The target is a tRNA (guanosine(18)-2'-O)-methyltransferase from Pseudomonadota.

Target sequence: MNTFPLCYLAVDFRTPSNVGALFRLADALGIEKIYLTGTSITPPNPKLKRLSRSTEQSVPFDYRESAVGTAADLREQGYRLICLEIGVDSIELDALEIRPSEKICLILGSEREGVPIELLEMADVVAHIPMRGINASMNVVTACAIASYEITRQLQGV

Starting binder sequence: DLEELERILEPLFEFFMRGPESEQERFYRYLKRRAKRAKDPEVRKLLEKIARETEEEMKKRSQ

In silico complex, binder last:
């Protein structure tokens, strides 16, 4: 099965439903790998197996204690680091430009703490999804799905 | 190539349709936004089609 050169780096994903949804999303889109870092819940886990609809068996993943170390290793492997977060220097997702030759690591923070400052500072891009109205928050996997659409379509040149 | 875009959009549509209505609405609004900004008329039509299908599924579930 062909995959996009796109991986997820999840920081402190402590909610089983979010980890399960992340696996389901990665399976559906053909995401190359998930890195669960820090205090993230990881397989094997019976609750997670149910919530992911067993996609943790087909989606490559790894657990890494250090999110910063993992991001640094991926950069050395040629991955462009993109953080999905609202911040002072963040750009709108619509303005993100990706060439089909690139490899992407999408960095996702926990819902309560977001993306750690160290990762924001080392990222090549910090992007946010513009939202209308007062609601400034969006479920992290929903945001990931929308960002993944933009990234995968550009990796395909469409 | 619209075929490639559709292959990306279909799994996303299925993912959102299995999720809560509030997340479906965010997907719908995002598709409408992208459709308005699409330079290629065929891409615009595809995004509007998926947005309509998303809205139609949301209405069925509220019944």
């Amino acid at each position: 099965m062909n995959t996009f050169p796109l991986c997820y780096l999840a920081v402190d994903f402590r909610t089983p439903s979010n980890v399960g949804a992340l696996f389901r999303l990665a399976d559906a889109l053909g995401i190359e790998k998930i890195y669960l870092t820090g205090t993230s819940i990881t397989p094997p886990n019976p609750k997670l197996k149910r919530l992911s609809r067993s996609t943790e068996q087909s989606v490559p993943f790894d657990y890494r204690e250090s999110a910063v170390g993992t991001a640094a290793d991926l950069r050395e492997q040629g991955y462009r680091l993109i953080c999905l977060e609202i911040g002072v220097d963040s750009i709108e997702l619509d303005a993100l430009e990706i060439r089909p030759s690139e490899k992407i690591c999408l960095i996702l923070g926990s819902e309560r703490e977001g993306v750690p400052i160290e990762l924001l500072e080392m990222a090549d891009v910090v992007a946010h999804i513009p939202m209308r109205g007062i609601n400034a928050s969006m479920n992290v996997v929903t945001a990931c799905a929308i960002a993944s659409y933009e990234i995968t379509r550009q990796l395909q040149g469409v | 190539d619209l075929e490639e875009l559709e292959r990306i959009l279909e799994p996303l549509f299925e993912f959102f349709m299995r999720g809560p209505e509030s997340e479906q609405e965010r997907f719908y609004r995002y598709l409408k936004r992208r459709a308005k900004r699409a330079k290629d008329p065929e891409v615009r039509k595809l995004l509007e089609k998926i947005a309509r299908e998303t809205e139609e599924e949301m209405k069925k579930r509220s019944q």

Every structure and mutation effect described here is computed, not measured.

In what direction, if any, do the binder mutations F16->H and L47->Y move binding?

Prediction: Sharply downward, so the starting design remains the current lead. In the lead, F16 on helix 1 packs against target T142 and A145, while L47 on helix 3 only grazes target Y149. The candidate cannot be placed reliably on the target, and the loss could come from either mutation or both.

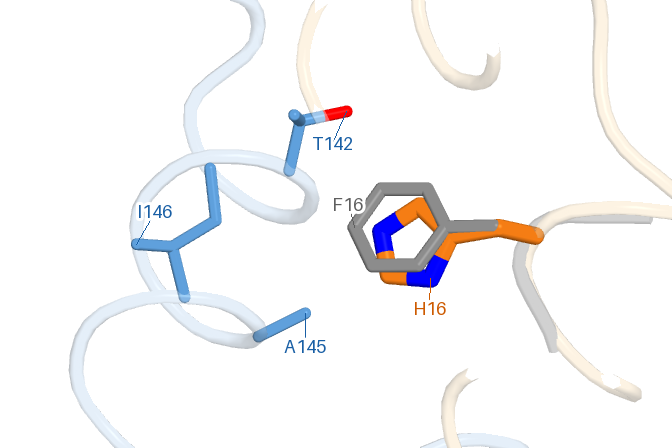
F16->H is overlaid on the lead's pose near target T142, A145 and I146, with the old side chain gray, the new one orange and target residues blue. These views use one predicted model apiece and draw its polar contacts as dashes; the text goes by what most predictions agree on, which may be fewer bonds.

What is the effect of L12->S on binding?

Prediction: Strongly negative. L12 on helix 1 nestles against target L29, A145 and Y149, and with serine no dependable pose emerges. A small polar side chain probably leaves this hydrophobic patch poorly covered.

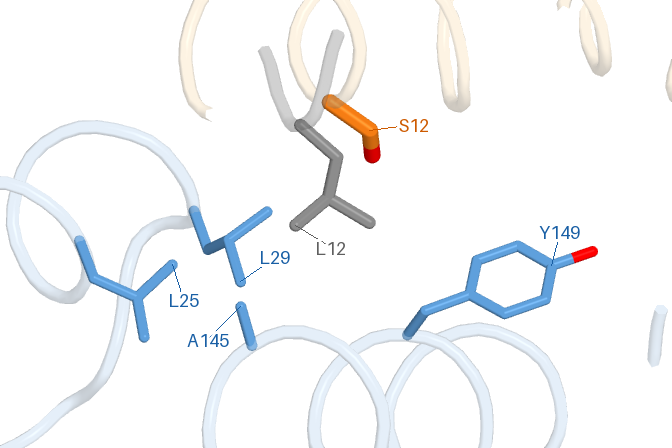
L12->S is overlaid on the lead's pose near target L25, L29, A145 and Y149.

If we make F16->H alone, do we lose affinity?

Prediction: Yes, it falls steeply, and the binder's placement is again uncertain. This mutation therefore does severe damage without L47->Y. Histidine keeps a ring, but a smaller, polar one, which likely suits target T142 and A145 less well than phenylalanine does.

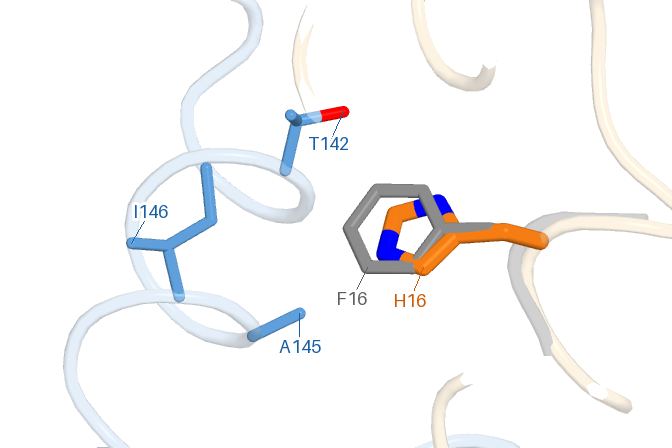
F16->H is overlaid on the lead's pose beside target T142, A145 and I146.

Does F15->W with R26->N give the target a stronger partner than the current lead?

Prediction: No, a weaker one. F15 on helix 1 rests on target L25 and A145. R26 on helix 2 lies against target M131 and M138 and hydrogen-bonds to the backbone of target S137. Tryptophan may be too bulky or asparagine too short, but the pair is tested together and yields no trustworthy pose.

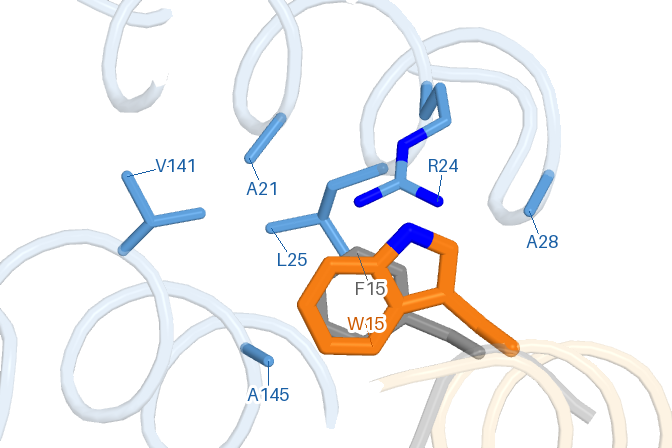
F15->W is shown among target A21, R24, L25, A28, V141 and A145.

Is complex formation favoured or disfavoured by V43->E?

Prediction: Strongly favoured, and this candidate becomes the current lead. V43 on helix 3 has no consistent contact with the target, whereas glutamate just reaches target Y149 and R153. A negative charge plausibly complements that arginine, though so light a touch hardly explains so large a gain.

Elsewhere, binder F15 gains packing with target R24, and binder E23 with target N139. Binder Y30 loses its hydrogen bond to target E150, and binder R34 stops packing against target D94.

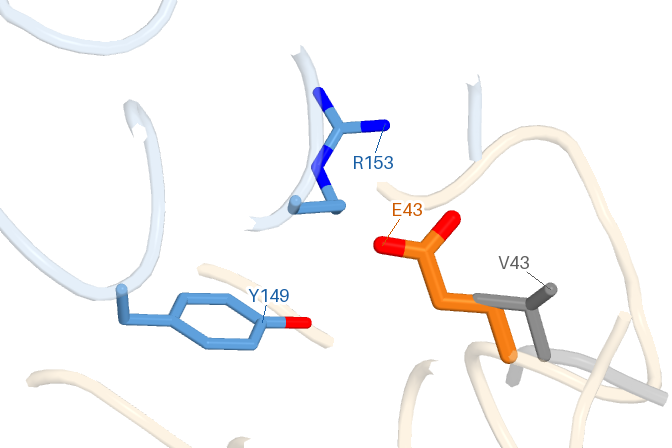
V43->E is shown beside target Y149 and R153.

Which way, if at all, do F16->V and R34->L move binding?

Prediction: Far downward, with no reliable pose. In the lead, F16 covers target T142 and A145, and R34 on helix 2 forms a salt bridge with target E150 while lying near the like-charged target R153. Valine has less reach than phenylalanine, and leucine cannot form a salt bridge. The earlier sensitivity of position 16 makes valine a suspect, but the mutations are not separated.

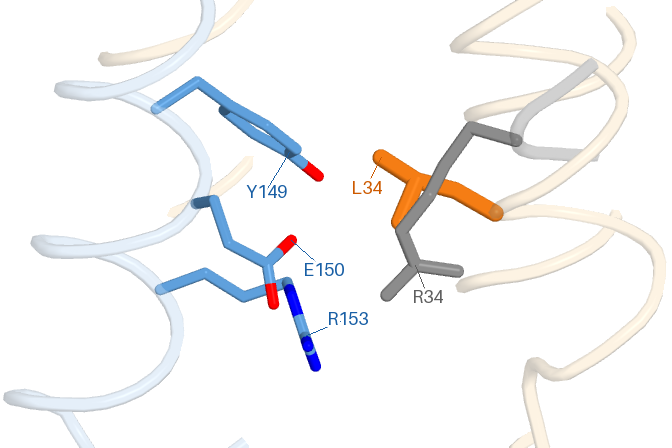
R34->L is shown near target Y149, E150 and R153.

How does P11->R affect binding?

Prediction: Positive, making this the current lead. P11 on helix 1 packs against target A28. Arginine keeps that contact and adds a hydrogen bond to the same residue's backbone. The bond may contribute, but so may simply removing proline, which tends to disturb helices. Nearby, binder E4 shifts from target V158 to Q156, and binder I8 loses its packing with target Y149 and T152.

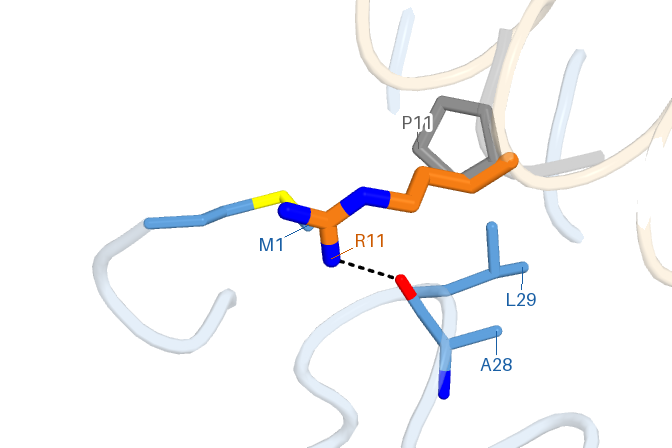
P11->R is shown beside target M1, A28 and L29.

Do G19->E and R26->H cost us affinity?

Prediction: No, we gain it, and both mutations join the current lead. G19, in the loop after helix 1, has no lasting target contact, while glutamate there forms a salt bridge with target R24. H26 preserves the arginine's hydrogen bond to the target S137 backbone and its packing against target M138.

Binder E23 also gains a hydrogen bond to the target N139 backbone, and target E150 trades its salt bridge with binder R34 for a hydrogen bond with binder Y30. The new charge pair at position 19 is a plausible source of the gain, but neither mutation is tested alone.

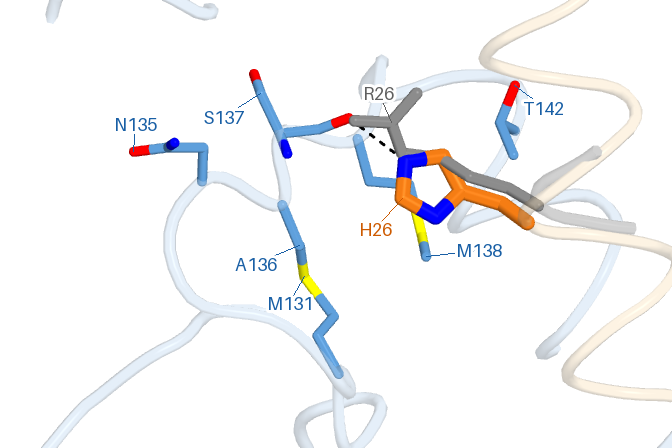
R26->H is shown near target M131, S137, M138 and T142.

Could R11->K with R18->D give the target a stronger partner?

Prediction: No, a roughly equivalent one, so the lead stays. K11 still packs against target A28 but lacks the backbone hydrogen bond. At position 18 on helix 1, aspartate replaces a like-charge encounter with target R53 by a salt bridge. Binder R33 also gains a salt bridge with target E92. These effects may cancel, or each may simply be small.

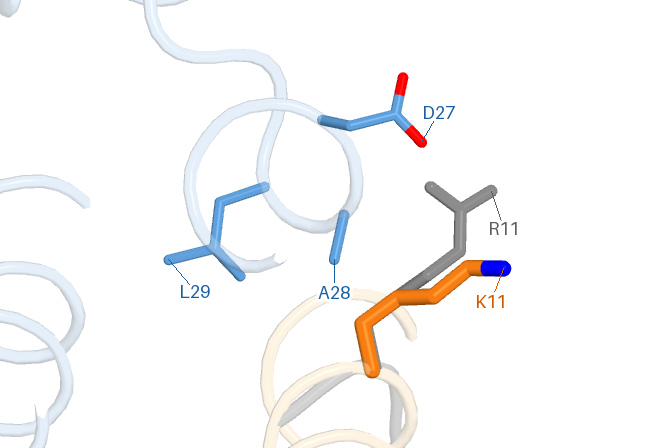
R11->K is shown beside target D27, A28 and L29.

Does R33->W favour or disfavour complex formation?

Prediction: Neither, and it is not kept. R33 on helix 2 forms a salt bridge with target D94, whereas tryptophan packs against target D94, P130 and M131. Among other shifts, binder H26 and Y30 lose their hydrogen bonds to the target, and binder R34 regains its salt bridge with target E150. The broader packing may make up for the lost polar contacts.

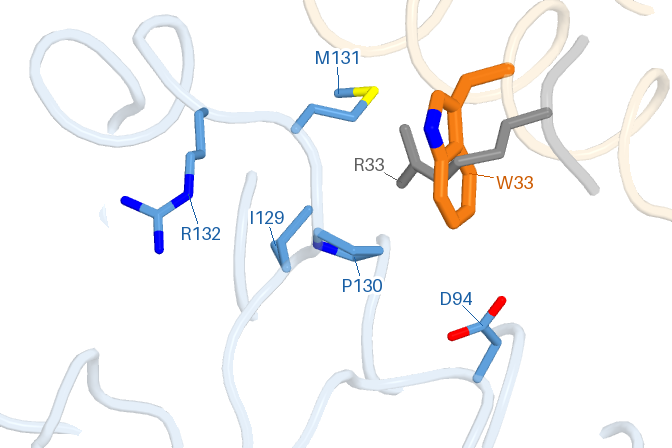
R33->W is shown near target D94, P130, M131 and R132.

In what direction, if any, does R18->G move binding?

Prediction: It stays about where it is, and the lead is unchanged. Glycine removes both the packing against target R53 and the positive charge beside it. Since the aspartate candidate also brings no gain, this apparent repulsion probably costs little.

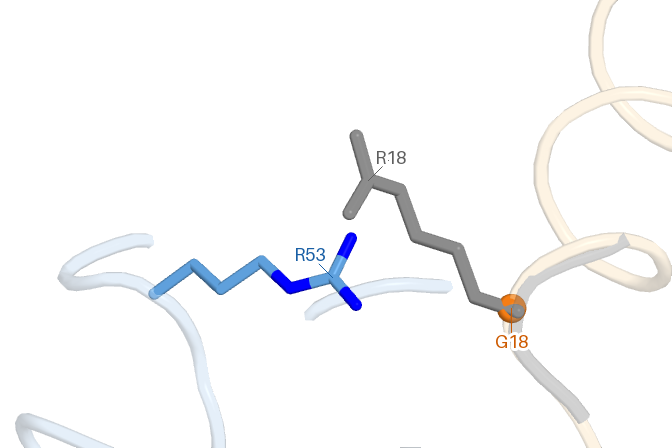
R18->G is shown near target R53.

What is the effect of combining R18->G with R33->W?

Prediction: Neutral, so neither is adopted. Position 18 again lets go of target R53, and W33 again swaps the salt bridge with target D94 for packing on target D94, P130 and M131. Binder R37 gains a salt bridge with target E92, but the combination reveals no benefit hidden in the single mutations.

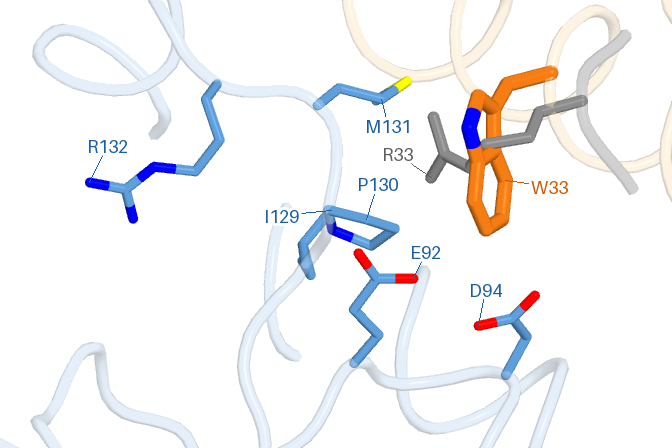
R33->W is shown near target E92, D94, P130 and M131.

If we make D1->S, do we lose affinity?

Prediction: No, it holds about level, and the lead stands. At the binder's N-terminus, aspartate brushes target Q156 and V158, and serine brushes only Q156. Contacts this faint probably contribute little. Target E150 again switches from binder Y30 to R34, an exchange that recurs without a clear effect.

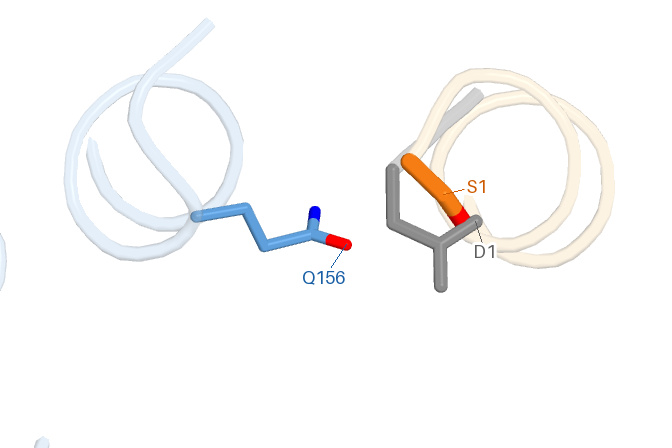
D1->S is shown near target Q156.

Does M58->I give the target a stronger partner than the current lead?

Prediction: No, a comparable one, and it is set aside. Neither side chain at this helix 3 position makes sustained contact with the target, so exchanging one hydrophobic residue for another likely leaves the interface alone.

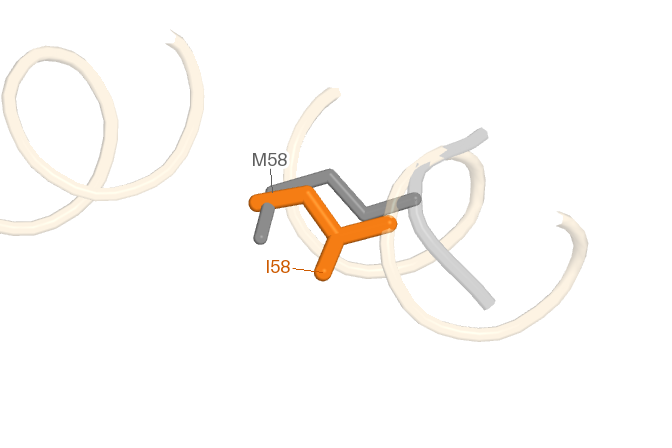
M58->I is shown with no target residue close enough to draw.

Is complex formation helped or hindered by R33->K?

Prediction: Neither, so arginine stays. Lysine keeps the positive charge but only skims target E92, D94 and P130, giving up the salt bridge with D94. Together with the tryptophan result, this suggests that the bridge is dispensable.

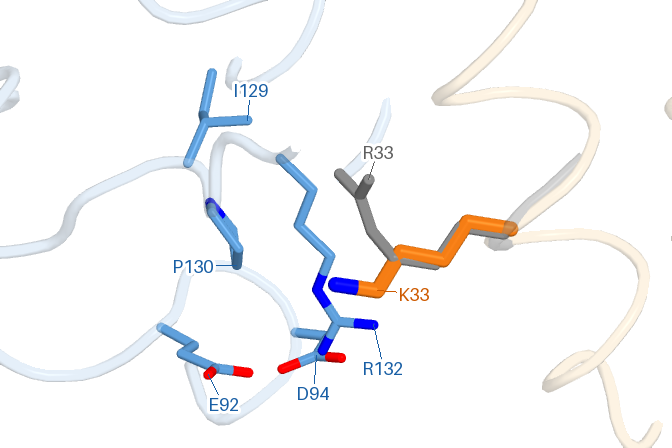
R33->K is shown near target E92, D94 and P130.

Where, if anywhere, do L5->I and R18->G take binding?

Prediction: It stays roughly put, and the lead is retained. L5 on helix 1 packs against target Y149 and R153. Isoleucine keeps these contacts and extends to target Q156 and V158, while G18 again leaves target R53. Because R18->G is neutral alone, position 5 seems to accept either hydrophobic shape, with no evident reward for the wider contact.

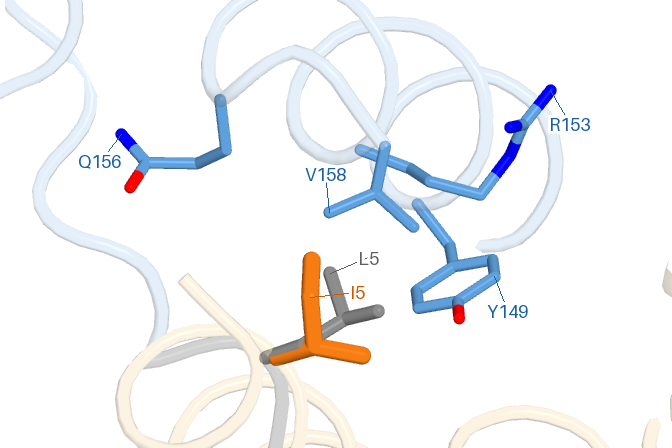
L5->I is shown among target Y149, R153, Q156 and V158.

What do R29->E and I50->H do to binding?

Prediction: Negative, so both are dropped. R29 on helix 2 donates a hydrogen bond to the target R132 backbone, which glutamate cannot do, and the contact disappears. Position 50 on helix 3 has no regular target contact with either side chain, though a polar histidine could unsettle the binder's own fold. Either mutation could be responsible.

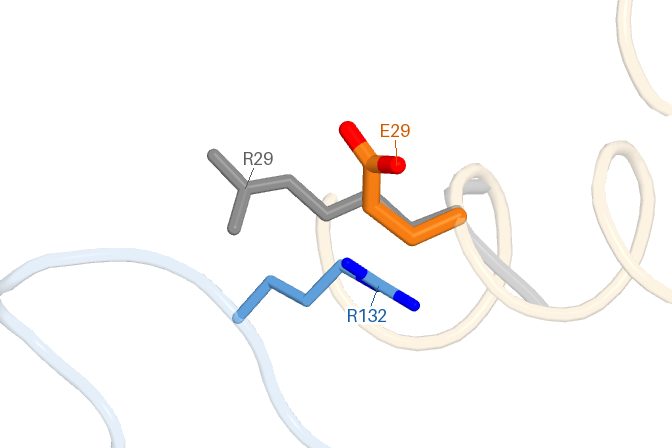
R29->E is shown near target R132.

Do we lose affinity with R18->K?

Prediction: No, it is about the same, and the lead carries on. Like arginine, lysine rests against target R53 with their positive charges close together. Such a conservative swap would be expected to change little at this tolerant position.

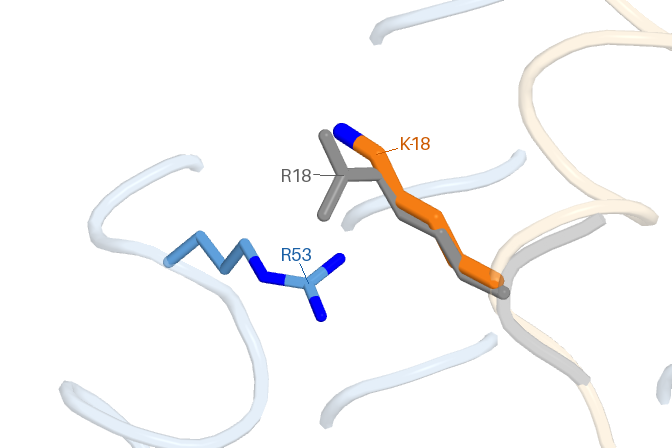
R18->K is shown beside target R53.

The best design overall carries V43->E, P11->R, G19->E and R26->H. It is predicted to bind far better than the starting design, with a confidently modelled interface.

Final binder sequence: DLEELERILERLFEFFMREPESEQEHFYRYLKRRAKRAKDPEERKLLEKIARETEEEMKKRSQ

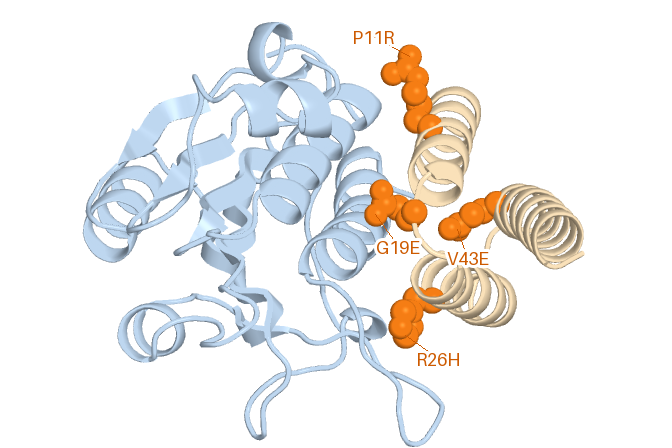
The final complex shows the target in pale blue and the binder in pale orange, with side chains that differ from the start as orange spheres.

The predictions favour a hydrophobic centre on binder helix 1: leucine at 12 against target L29, A145 and Y149, and phenylalanine at 16 against target T142 and A145. Binder F15 extends this surface over target A21, R24 and L25, and binder L5, L9, Y30 and L47 gather around target Y149.

Around that centre, they favour polar side chains matched to the target. The clearest case is glutamate at binder position 43, which in the final model forms a salt bridge with target R153 and a hydrogen bond with target Y149. Arginine is preferred to proline at binder position 11, beside target A28. Binder E19, facing target R24, and H26, by target S137 and M138, are supported as a pair. Binder E23 adds hydrogen bonds to target N139 and T142, though it is never varied. Binder positions 1, 5, 18, 33 and 58 tolerate the substitutions tried, without predicted gain.

Above all, the predictions argue against serine at binder position 12 and histidine at 16, and so probably against smaller, more polar residues in that centre. They also disfavour the pairs F16->V with R34->L, F15->W with R26->N, and R29->E with I50->H, although the individual culprits remain unknown.